Tuning an antibody against ribonuclease P protein component 1

The starting design is an antibody Fv that lies across several strands of ribonuclease P protein component 1 and reaches into the adjoining loops. Every structure and binding outcome here is computed, not measured.

Target sequence: MKISPDNLIYHDLIGLKVEVINSTDPTQIGVHGTVIDETKNMLIILKEDGKIKKIPKKNCIFKFYIPQVVIVNGKDITYDPAERLKRIQRRRVYASKY

Starting design: VH: QVQLQESGPGLVKPSETLSLTCTVSGFLDSMHGLHWVRQAPGKGLEWLGVIWINGSTNYNTPFTSRLTISVDTSKNQFSLKLSSVTAADTAVYYCARGIAYVLEHWGQGTLVTVSS VL: EIVLTQSPDFQSVTPKEKVTITCRASQSVYIDLHWYQQKPDQSPKLLIKHAAFPQSGIPSRFSGSGSGTDFTLTINSLEAEDAATYYCQQDYNNTVTFGQGTKLEIK

Backbone model:
């Protein structure tokens, strides 16, 4: 499935550029880089300085660059992609025509 | 912690090229946008353009024919050249940095006057 | 081009009052709207990013809301140091525009 703003929350997130734009933990705000892994509850982000951050999905708002900008509530990307397809309504941030 | 500093001549003659450099402290990565913004005396903010460390640029439409932004990542510097200037180009010029198009950190600004 | 129209152009306010500044976009920018404060003779300072998310170190009296075309910056219990010009900025579709600014004066 080709990635798009409409299917992002059902898609495998590995390889996407991401930014944490809000979090219940202020120290996580501004973390950015490439998603290198995900678990049920976490995004694993490789920063460009080589450091790795484990970011809780449900505590955060994320901005993905694909190449369109898509803003996603982390609660909508919990679980693996297959389970997300079964559970998730379309809630992603509007960005599809750009 | 991140600091930006503009440098360059404060006076430029009409029809010549305005040239400024911004020095950025701190680590630059591929998601950082490096921006130029100006403000004419008593007026609002006007975005000129952005450059990324890979050299890609995006210019505000009115400036596409006169504006060149360039980057030297080895010096943590990016620059502005605005050709064929007139009195209307008199302004304080700011450089700024942030993730993509969010301007998180700003330089102090440098006044450039276009006058004979 | 996406035009941002701020309201009011200027407002005289007393300390401790609630202040509301609006920014209206000519087309939807979703939440790609940011607020800056510029005090006299100073550089702009980022206050609120992505409509509602405060930058680190910004006093809690500043908040933002809105999405699409209608956005609001709110200052709860204004302080004298908040006298400044406020700008909204959008970055939707990889273009940047600023609103014309809203000047707040004390008293």
């Amino acid at each position: 499935m080709k990635i798009s703003p409409d299917n992002l929350i059902y898609h495998d997130l590995i390889g996407l550029k991401v930014e944490v734009i809000n979090s219940t933990d202020p120290t996580q705000i501004g973390v950015h880089g490439t998603v290198i892994d995900e678990t049920k509850n976490m995004l694993i982000i490789l920063k460009e300085d080589g450091k790795i951050k484990k970011i809780p999905k449900k505590n955060c708002i994320f901005k993905f660059y694909i190449p369109q900008v898509v803003i996603v509530n982390g609660k909508d990307i919990t679980y693996d992609p297959a389970e997300r397809l079964k559970r998730i309504q379309r809630r992603r941030v509007y960005a599809s025509k750009y | 912690q991140v600091q930006l500093q503009e440098s360059g001549p404060g006076l430029v003659k009409p029809s010549e090229t305005l040239s400024l450099t911004c020095t950025v402290s701190g680590f630059l990565d591929s998601m950082h946008g490096l921006h130029w913004v100006r403000q004419a005396p008593g007026k609002g903010l006007e975005w000129l353009g952005v450059i990324w460390i890979n050299g890609s640029t995006n210019y505000n439409t009115p400036f596409t024919s006169r504006l060149t932004i360039s980057v030297d990542t080895s010096k943590n510097q990016f620059s502005l050249k605005l050709s064929s200037v007139t009195a209307a180009d008199t302004a304080v010029y700011y450089c700024a940095r942030g993730i993509a198009y969010v301007l998180e950190h700003w330089g102090q600004g440098t006044l450039v006057t276009v006058s004979s | 081009e996406i035009v941002l129209t701020q309201s009011p152009d200027f407002q005289s306010v007393t300390p401790k009052e609630k202040v509301t500044i609006t920014c209206r976009a000519s087309q939807s920018v979703y939440i790609d709207l940011h607020w800056y404060q510029q005090k006299p003779d100073q550089s702009p300072k980022l206050l609120i990013k992505h409509a509602a998310f405060p930058q680190s170190g910004i006093p809690s009296r500043f908040s933002g809301s809105g999405s699409g075309t209608d956005f609001t910056l709110t200052i709860n219990s204004l302080e004298a140091e908040d006298a400044a010009t406020y700008y909204c900025q959008q970055d939707y579709n990889n273009t940047v525009t600023f609103g014309q600014g809203t000047k707040l004066e004390i008293k």

Numbering runs sequentially along each chain, and antibody residues are marked VH or VL. In CDR-H1, VH F27 rests against target E48 and D49, VH D29 and S30 hydrogen-bond to target H32 and E48 respectively, and VH M31 meets target H32 and Y65. In CDR-H3, VH I99 lies against target E19 and H32, with VH E104 near the similarly charged target E19. VL I31 touches target I71, while VL H50 and F53 together cover target I21, N22, I61 and K63.

Step 1. What do VH I99V, VH A100M and VL F53V do together? Result: They are expected to enhance affinity, and this variant becomes the current lead. VH V99 keeps its contacts with target E19 and H32, and the longer VH M100 settles against target Y65, which alanine only grazes. VL V53 stays on target N22 but trades I21 and I61 for I29. Better coverage of the tyrosine ring may help, though no mutation can be credited alone.

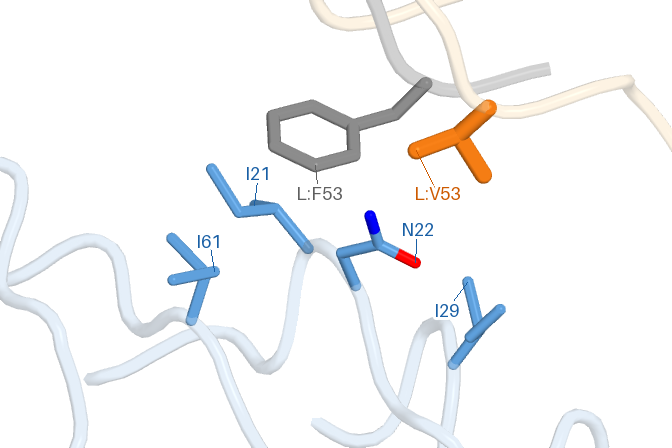
VL F53V beside target I21, N22, I29 and I61, with the old side chain gray, the new one orange and target residues blue. The close-ups each come from a single predicted structure, whose polar contacts are dashed; the description keeps to bonds found in a majority of the models.

Step 2. How about VH S30D, VH V99I and VL V53I? Result: The model finds this variant far less likely to bind and cannot place it reliably. Both isoleucines add just one carbon, whereas VH S30D puts a negative charge where serine hydrogen-bonds to target E48. Repulsion between the two acids is a plausible cause.

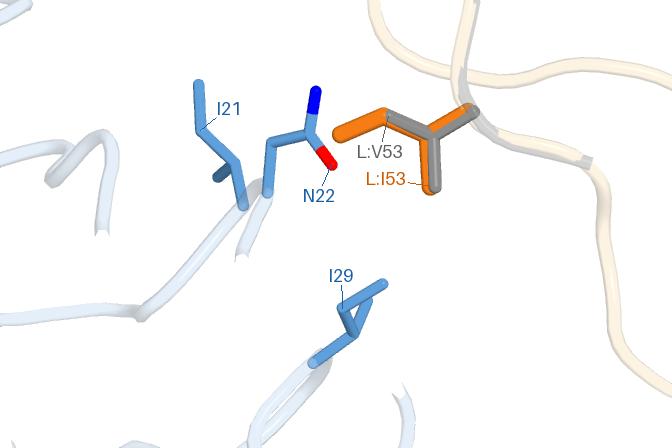
VL V53I overlaid on the lead's pose, near target I21, N22 and I29.

Step 3. What happens with VH F27Y and S30H in CDR-H1? Result: Predicted affinity falls sharply, and the docking becomes uncertain. Tyrosine adds a hydroxyl to the ring beside target E48 and D49, while histidine may be too bulky to reproduce serine's hydrogen bonds to target E48.

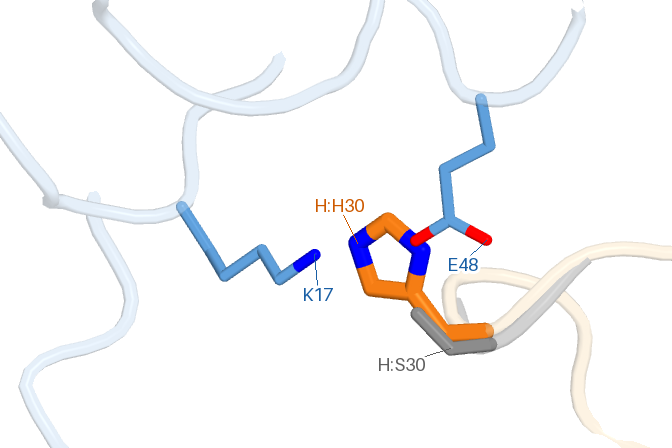
VH S30H overlaid on the lead's pose, near target K17 and E48.

Step 4. How do VH D29R, VL I31V and the framework mutation VL K49I fare? Result: This is expected to be a much weaker binder, with no dependable structure of the complex. Arginine might complement target E48, but it replaces an aspartate that hydrogen-bonds to target H32. The VL mutations shorten a side chain on target I71 and remove a charge near target I29, so any of the three could be responsible.

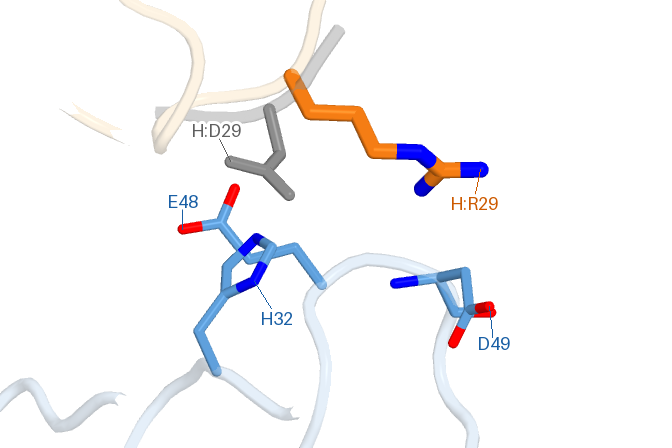
VH D29R overlaid on the lead's pose, near target H32, E48 and D49.

Step 5. What does VL D32A, in CDR-L1, do alone? Result: It is expected to enhance affinity greatly and joins the current lead. Aspartate forms a salt bridge with target K63, whereas alanine merely brushes target I71. The gains appear elsewhere: VL H50 leans on target K63, VH M31 reaches target G33, and VL N94 hydrogen-bonds to the backbone of target P67, although VH F27 leaves target D49. Perhaps stripping water from the aspartate costs more than its salt bridge repays, and alanine lets the neighbors settle.

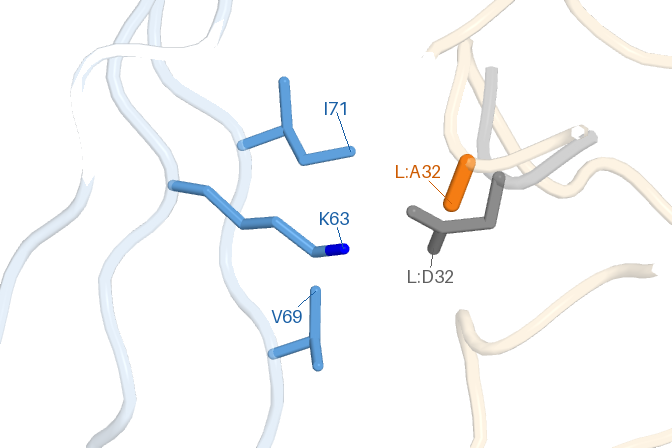
VL D32A with target K63, V69 and I71.

Step 6. What follows from VL Y92V and T95P in CDR-L3? Result: Binding becomes far less likely by the model, which settles on no clear orientation. Valine may be too short to replace tyrosine against target V69. VL T95 has no lasting target contact, so any effect of proline probably comes through loop shape.

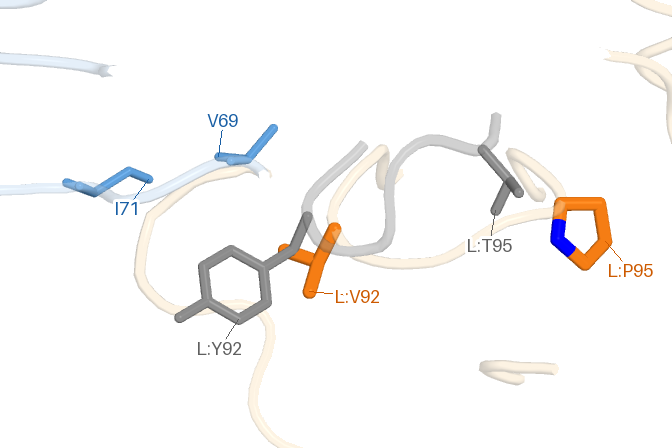
VL Y92V and T95P overlaid on the lead's pose, near target V69 and I71.

Step 7. How does CDR-H3 respond to VH V99D and V102D? Result: The pair is expected to reduce affinity severely, and the new contacts are uncertain. In the current lead, VH V99 sits against target E19 and H32, and VH V102 skims target K63. An aspartate might pair with that lysine, but the other would probably be repelled by target E19.

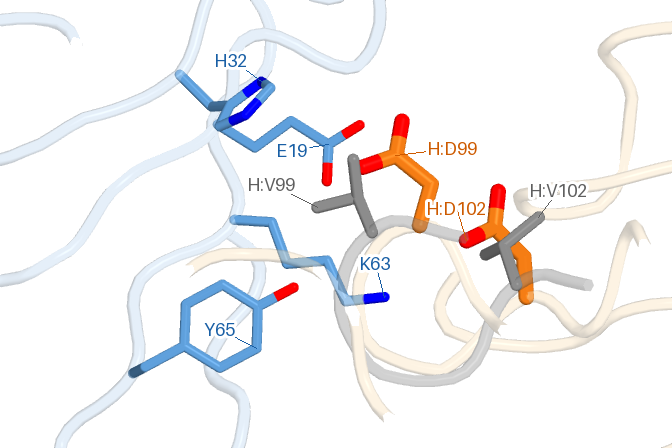
VH V99D and V102D with target E19, H32, K63 and Y65.

Step 8. What about VL Y30S, I31L and Y92I? Result: The variant is expected to be a stronger binder and takes over as the current lead. VL S30 grazes target I71 as tyrosine does, VL L31 keeps target I61 and I71 but gives up I21, and VL I92 retains target V69. The contacts do not explain the gain, though they suggest that VL position 92 needs no aromatic ring.

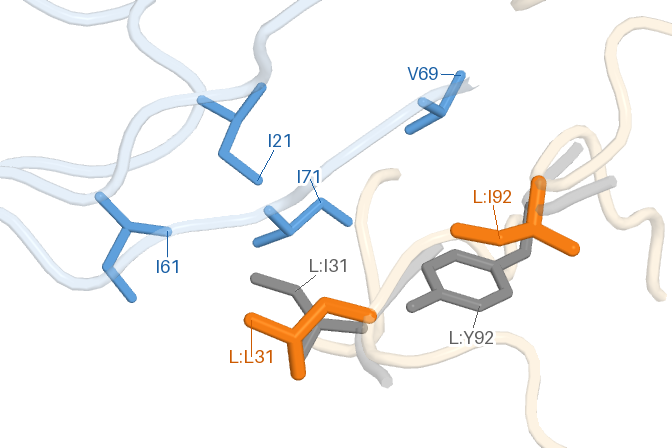
VL I31L and Y92I with target I21, I61, V69 and I71.

Step 9. What comes of VL A32S with VL N94L? Result: A large loss of affinity is predicted. Serine hydrogen-bonds to target K63, and VL H50 gains a hydrogen bond to target E19. Leucine lies against target P67 and Q68 but cannot make asparagine's bond to the backbone there. VH V99 also loses target E19 and VL L31 loses target I61, so the added bonds may come at the expense of overall fit.

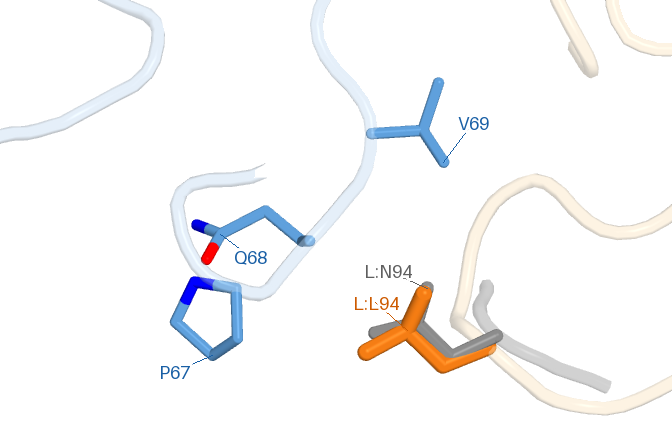
VL N94L with target P67, Q68 and V69.

Step 10. How do VH S30K, VL A32V and VL H34D play out? Result: They are expected to make a much weaker binder. Lysine exchanges serine's hydrogen bonds to target E48 for a salt bridge, valine presses on target I71, and VL D34 loses histidine's faint contact with target K63. The first two sound attractive, but both positions may simply suit smaller side chains.

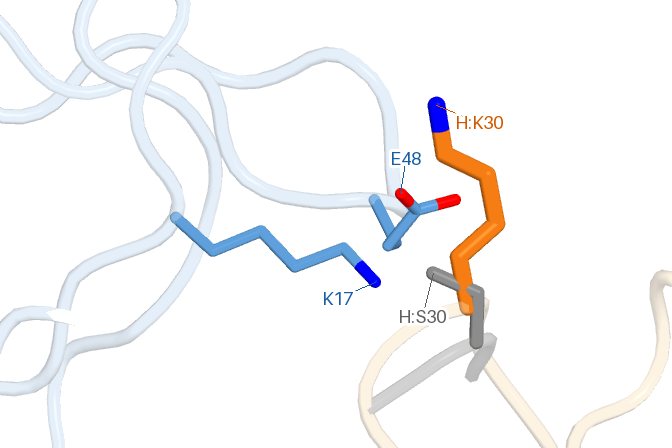
VH S30K with target K17 and E48.

Step 11. What is the effect of VH D29N, VH M100S and VL L31F? Result: Modelled affinity drops steeply, and no trustworthy complex emerges. Asparagine alters the hydrogen-bond partner of target H32, serine probably cannot cover target Y65 as methionine does, and phenylalanine may crowd target I61 and I71. These effects cannot be separated.

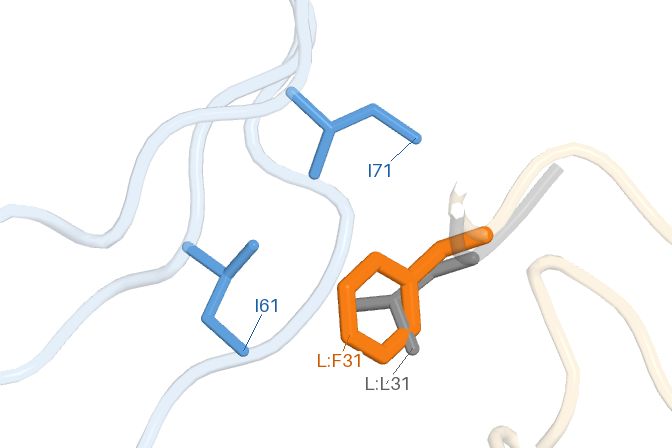
VL L31F overlaid on the lead's pose, near target I61 and I71.

Step 12. And VH F27H, VL H50R and VL N94V? Result: By the model, this antibody is much less likely to bind, and its placement is unresolved. VL H50 nestles against target I21 and hydrogen-bonds to target K63, so arginine there could bring two positive charges together. The other mutations change the ring beside target E48 and remove the side chain bonded to target P67.

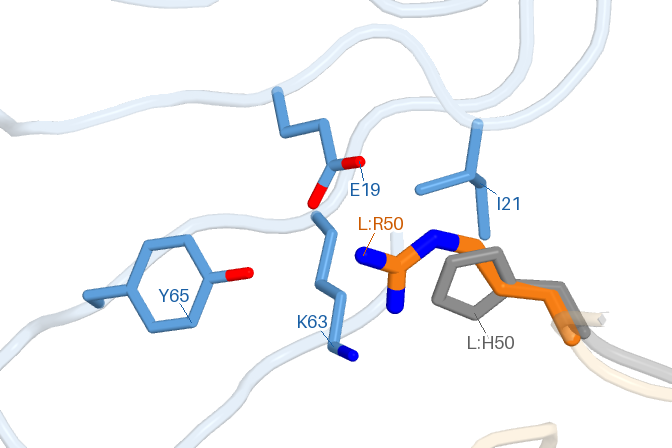
VL H50R overlaid on the lead's pose, near target E19, I21, K63 and Y65.

Step 13. What if VL A32S is paired with VL V53I? Result: The combination is expected to reduce affinity greatly. Isoleucine keeps target N22 but loses I29. Serine again hydrogen-bonds to target K63, while VL H50 abandons that lysine for target E19. The resemblance to step 9 suggests that serine disturbs the arrangement around the lysine, although neither step tests it alone.

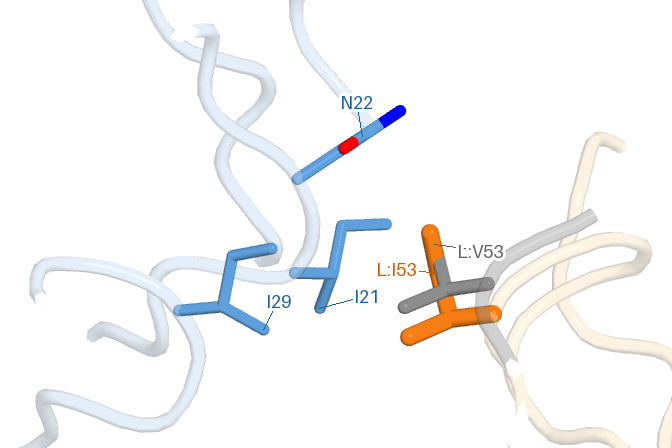
VL V53I with target I21, N22 and I29.

Step 14. What do two prolines, VH L103P and VL T95P, bring? Result: The design is expected to be a stronger binder, and both enter the current lead. Neither position holds a target contact before or after. However, VH Y101 now meets target Y65 and V69, VL K49 forms a salt bridge with target E19, and VH E104 is no longer near that acid, while VL N94 loses its bond to target P67. The prolines plausibly reshape the CDR3 loops, which suggests that step 6 reflects VL Y92V or the different context.

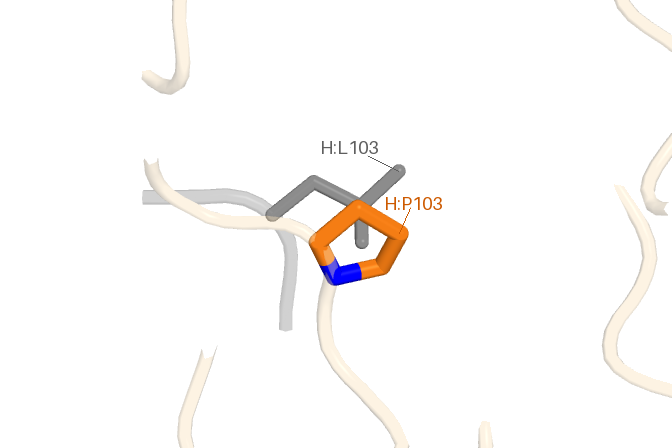
VH L103P, with no target residue close enough to be drawn.

Step 15. What does VL S30D change in CDR-L1? Result: Expected affinity is about the same, so the current lead keeps its serine. Aspartate makes fuller contact with target I71, but a charged group probably gains little from a hydrocarbon neighbor.

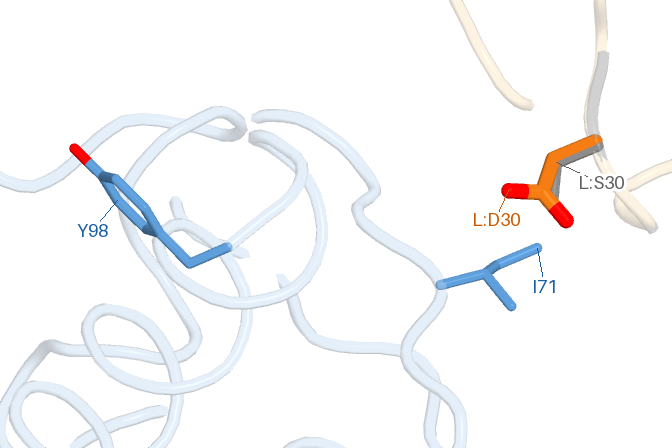
VL S30D with target I71 and Y98.

The best design overall comes from step 14 and is expected to be a far stronger binder than the start, with a confidently modelled interface. It carries VH I99V, A100M and L103P, plus VL Y30S, I31L, D32A, F53V, Y92I and T95P.

Final design: VH: QVQLQESGPGLVKPSETLSLTCTVSGFLDSMHGLHWVRQAPGKGLEWLGVIWINGSTNYNTPFTSRLTISVDTSKNQFSLKLSSVTAADTAVYYCARGVMYVPEHWGQGTLVTVSS VL: EIVLTQSPDFQSVTPKEKVTITCRASQSVSLALHWYQQKPDQSPKLLIKHAAVPQSGIPSRFSGSGSGTDFTLTINSLEAEDAATYYCQQDINNPVTFGQGTKLEIK

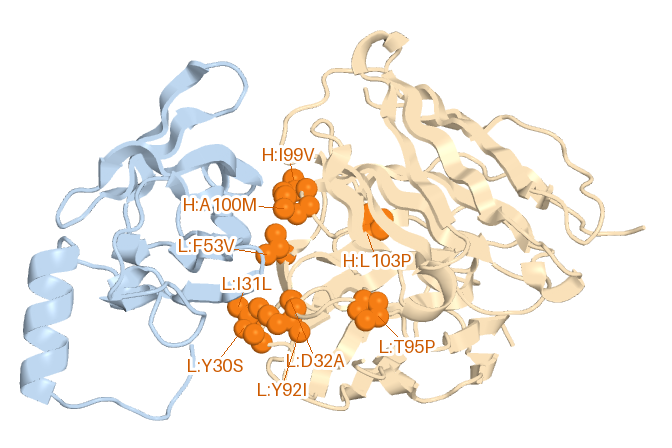
The final complex, with the target pale blue, the antibody pale orange and side chains that differ from the start as orange spheres.

So what does this target want? The predictions favor nonpolar cover for its strands: VH M31, M100 and Y101 around target Y65, VH V99 against target E19 and H32, VL L31 on target I61 and I71, and VL I92 on target V69. A compact VL V53 fits beside target N22 and I29. Polar contacts complete the site, with VH D29 bonding to target H32, the small VH S30 to target E48, VL K49 to target E19, and VL H50 and D91 to target K63.

The predictions also favor alanine at VL position 32, the clearest single-mutation lesson, and the two CDR3 prolines together. They disfavor aspartate at VL 32 and, on evidence from combined mutations only, serine or valine there, larger residues at VH 30, an acid at VH 99 and arginine at VL 50. An extra salt bridge or hydrogen bond is no guarantee of higher predicted affinity, so judge each one by what happens to its neighbors.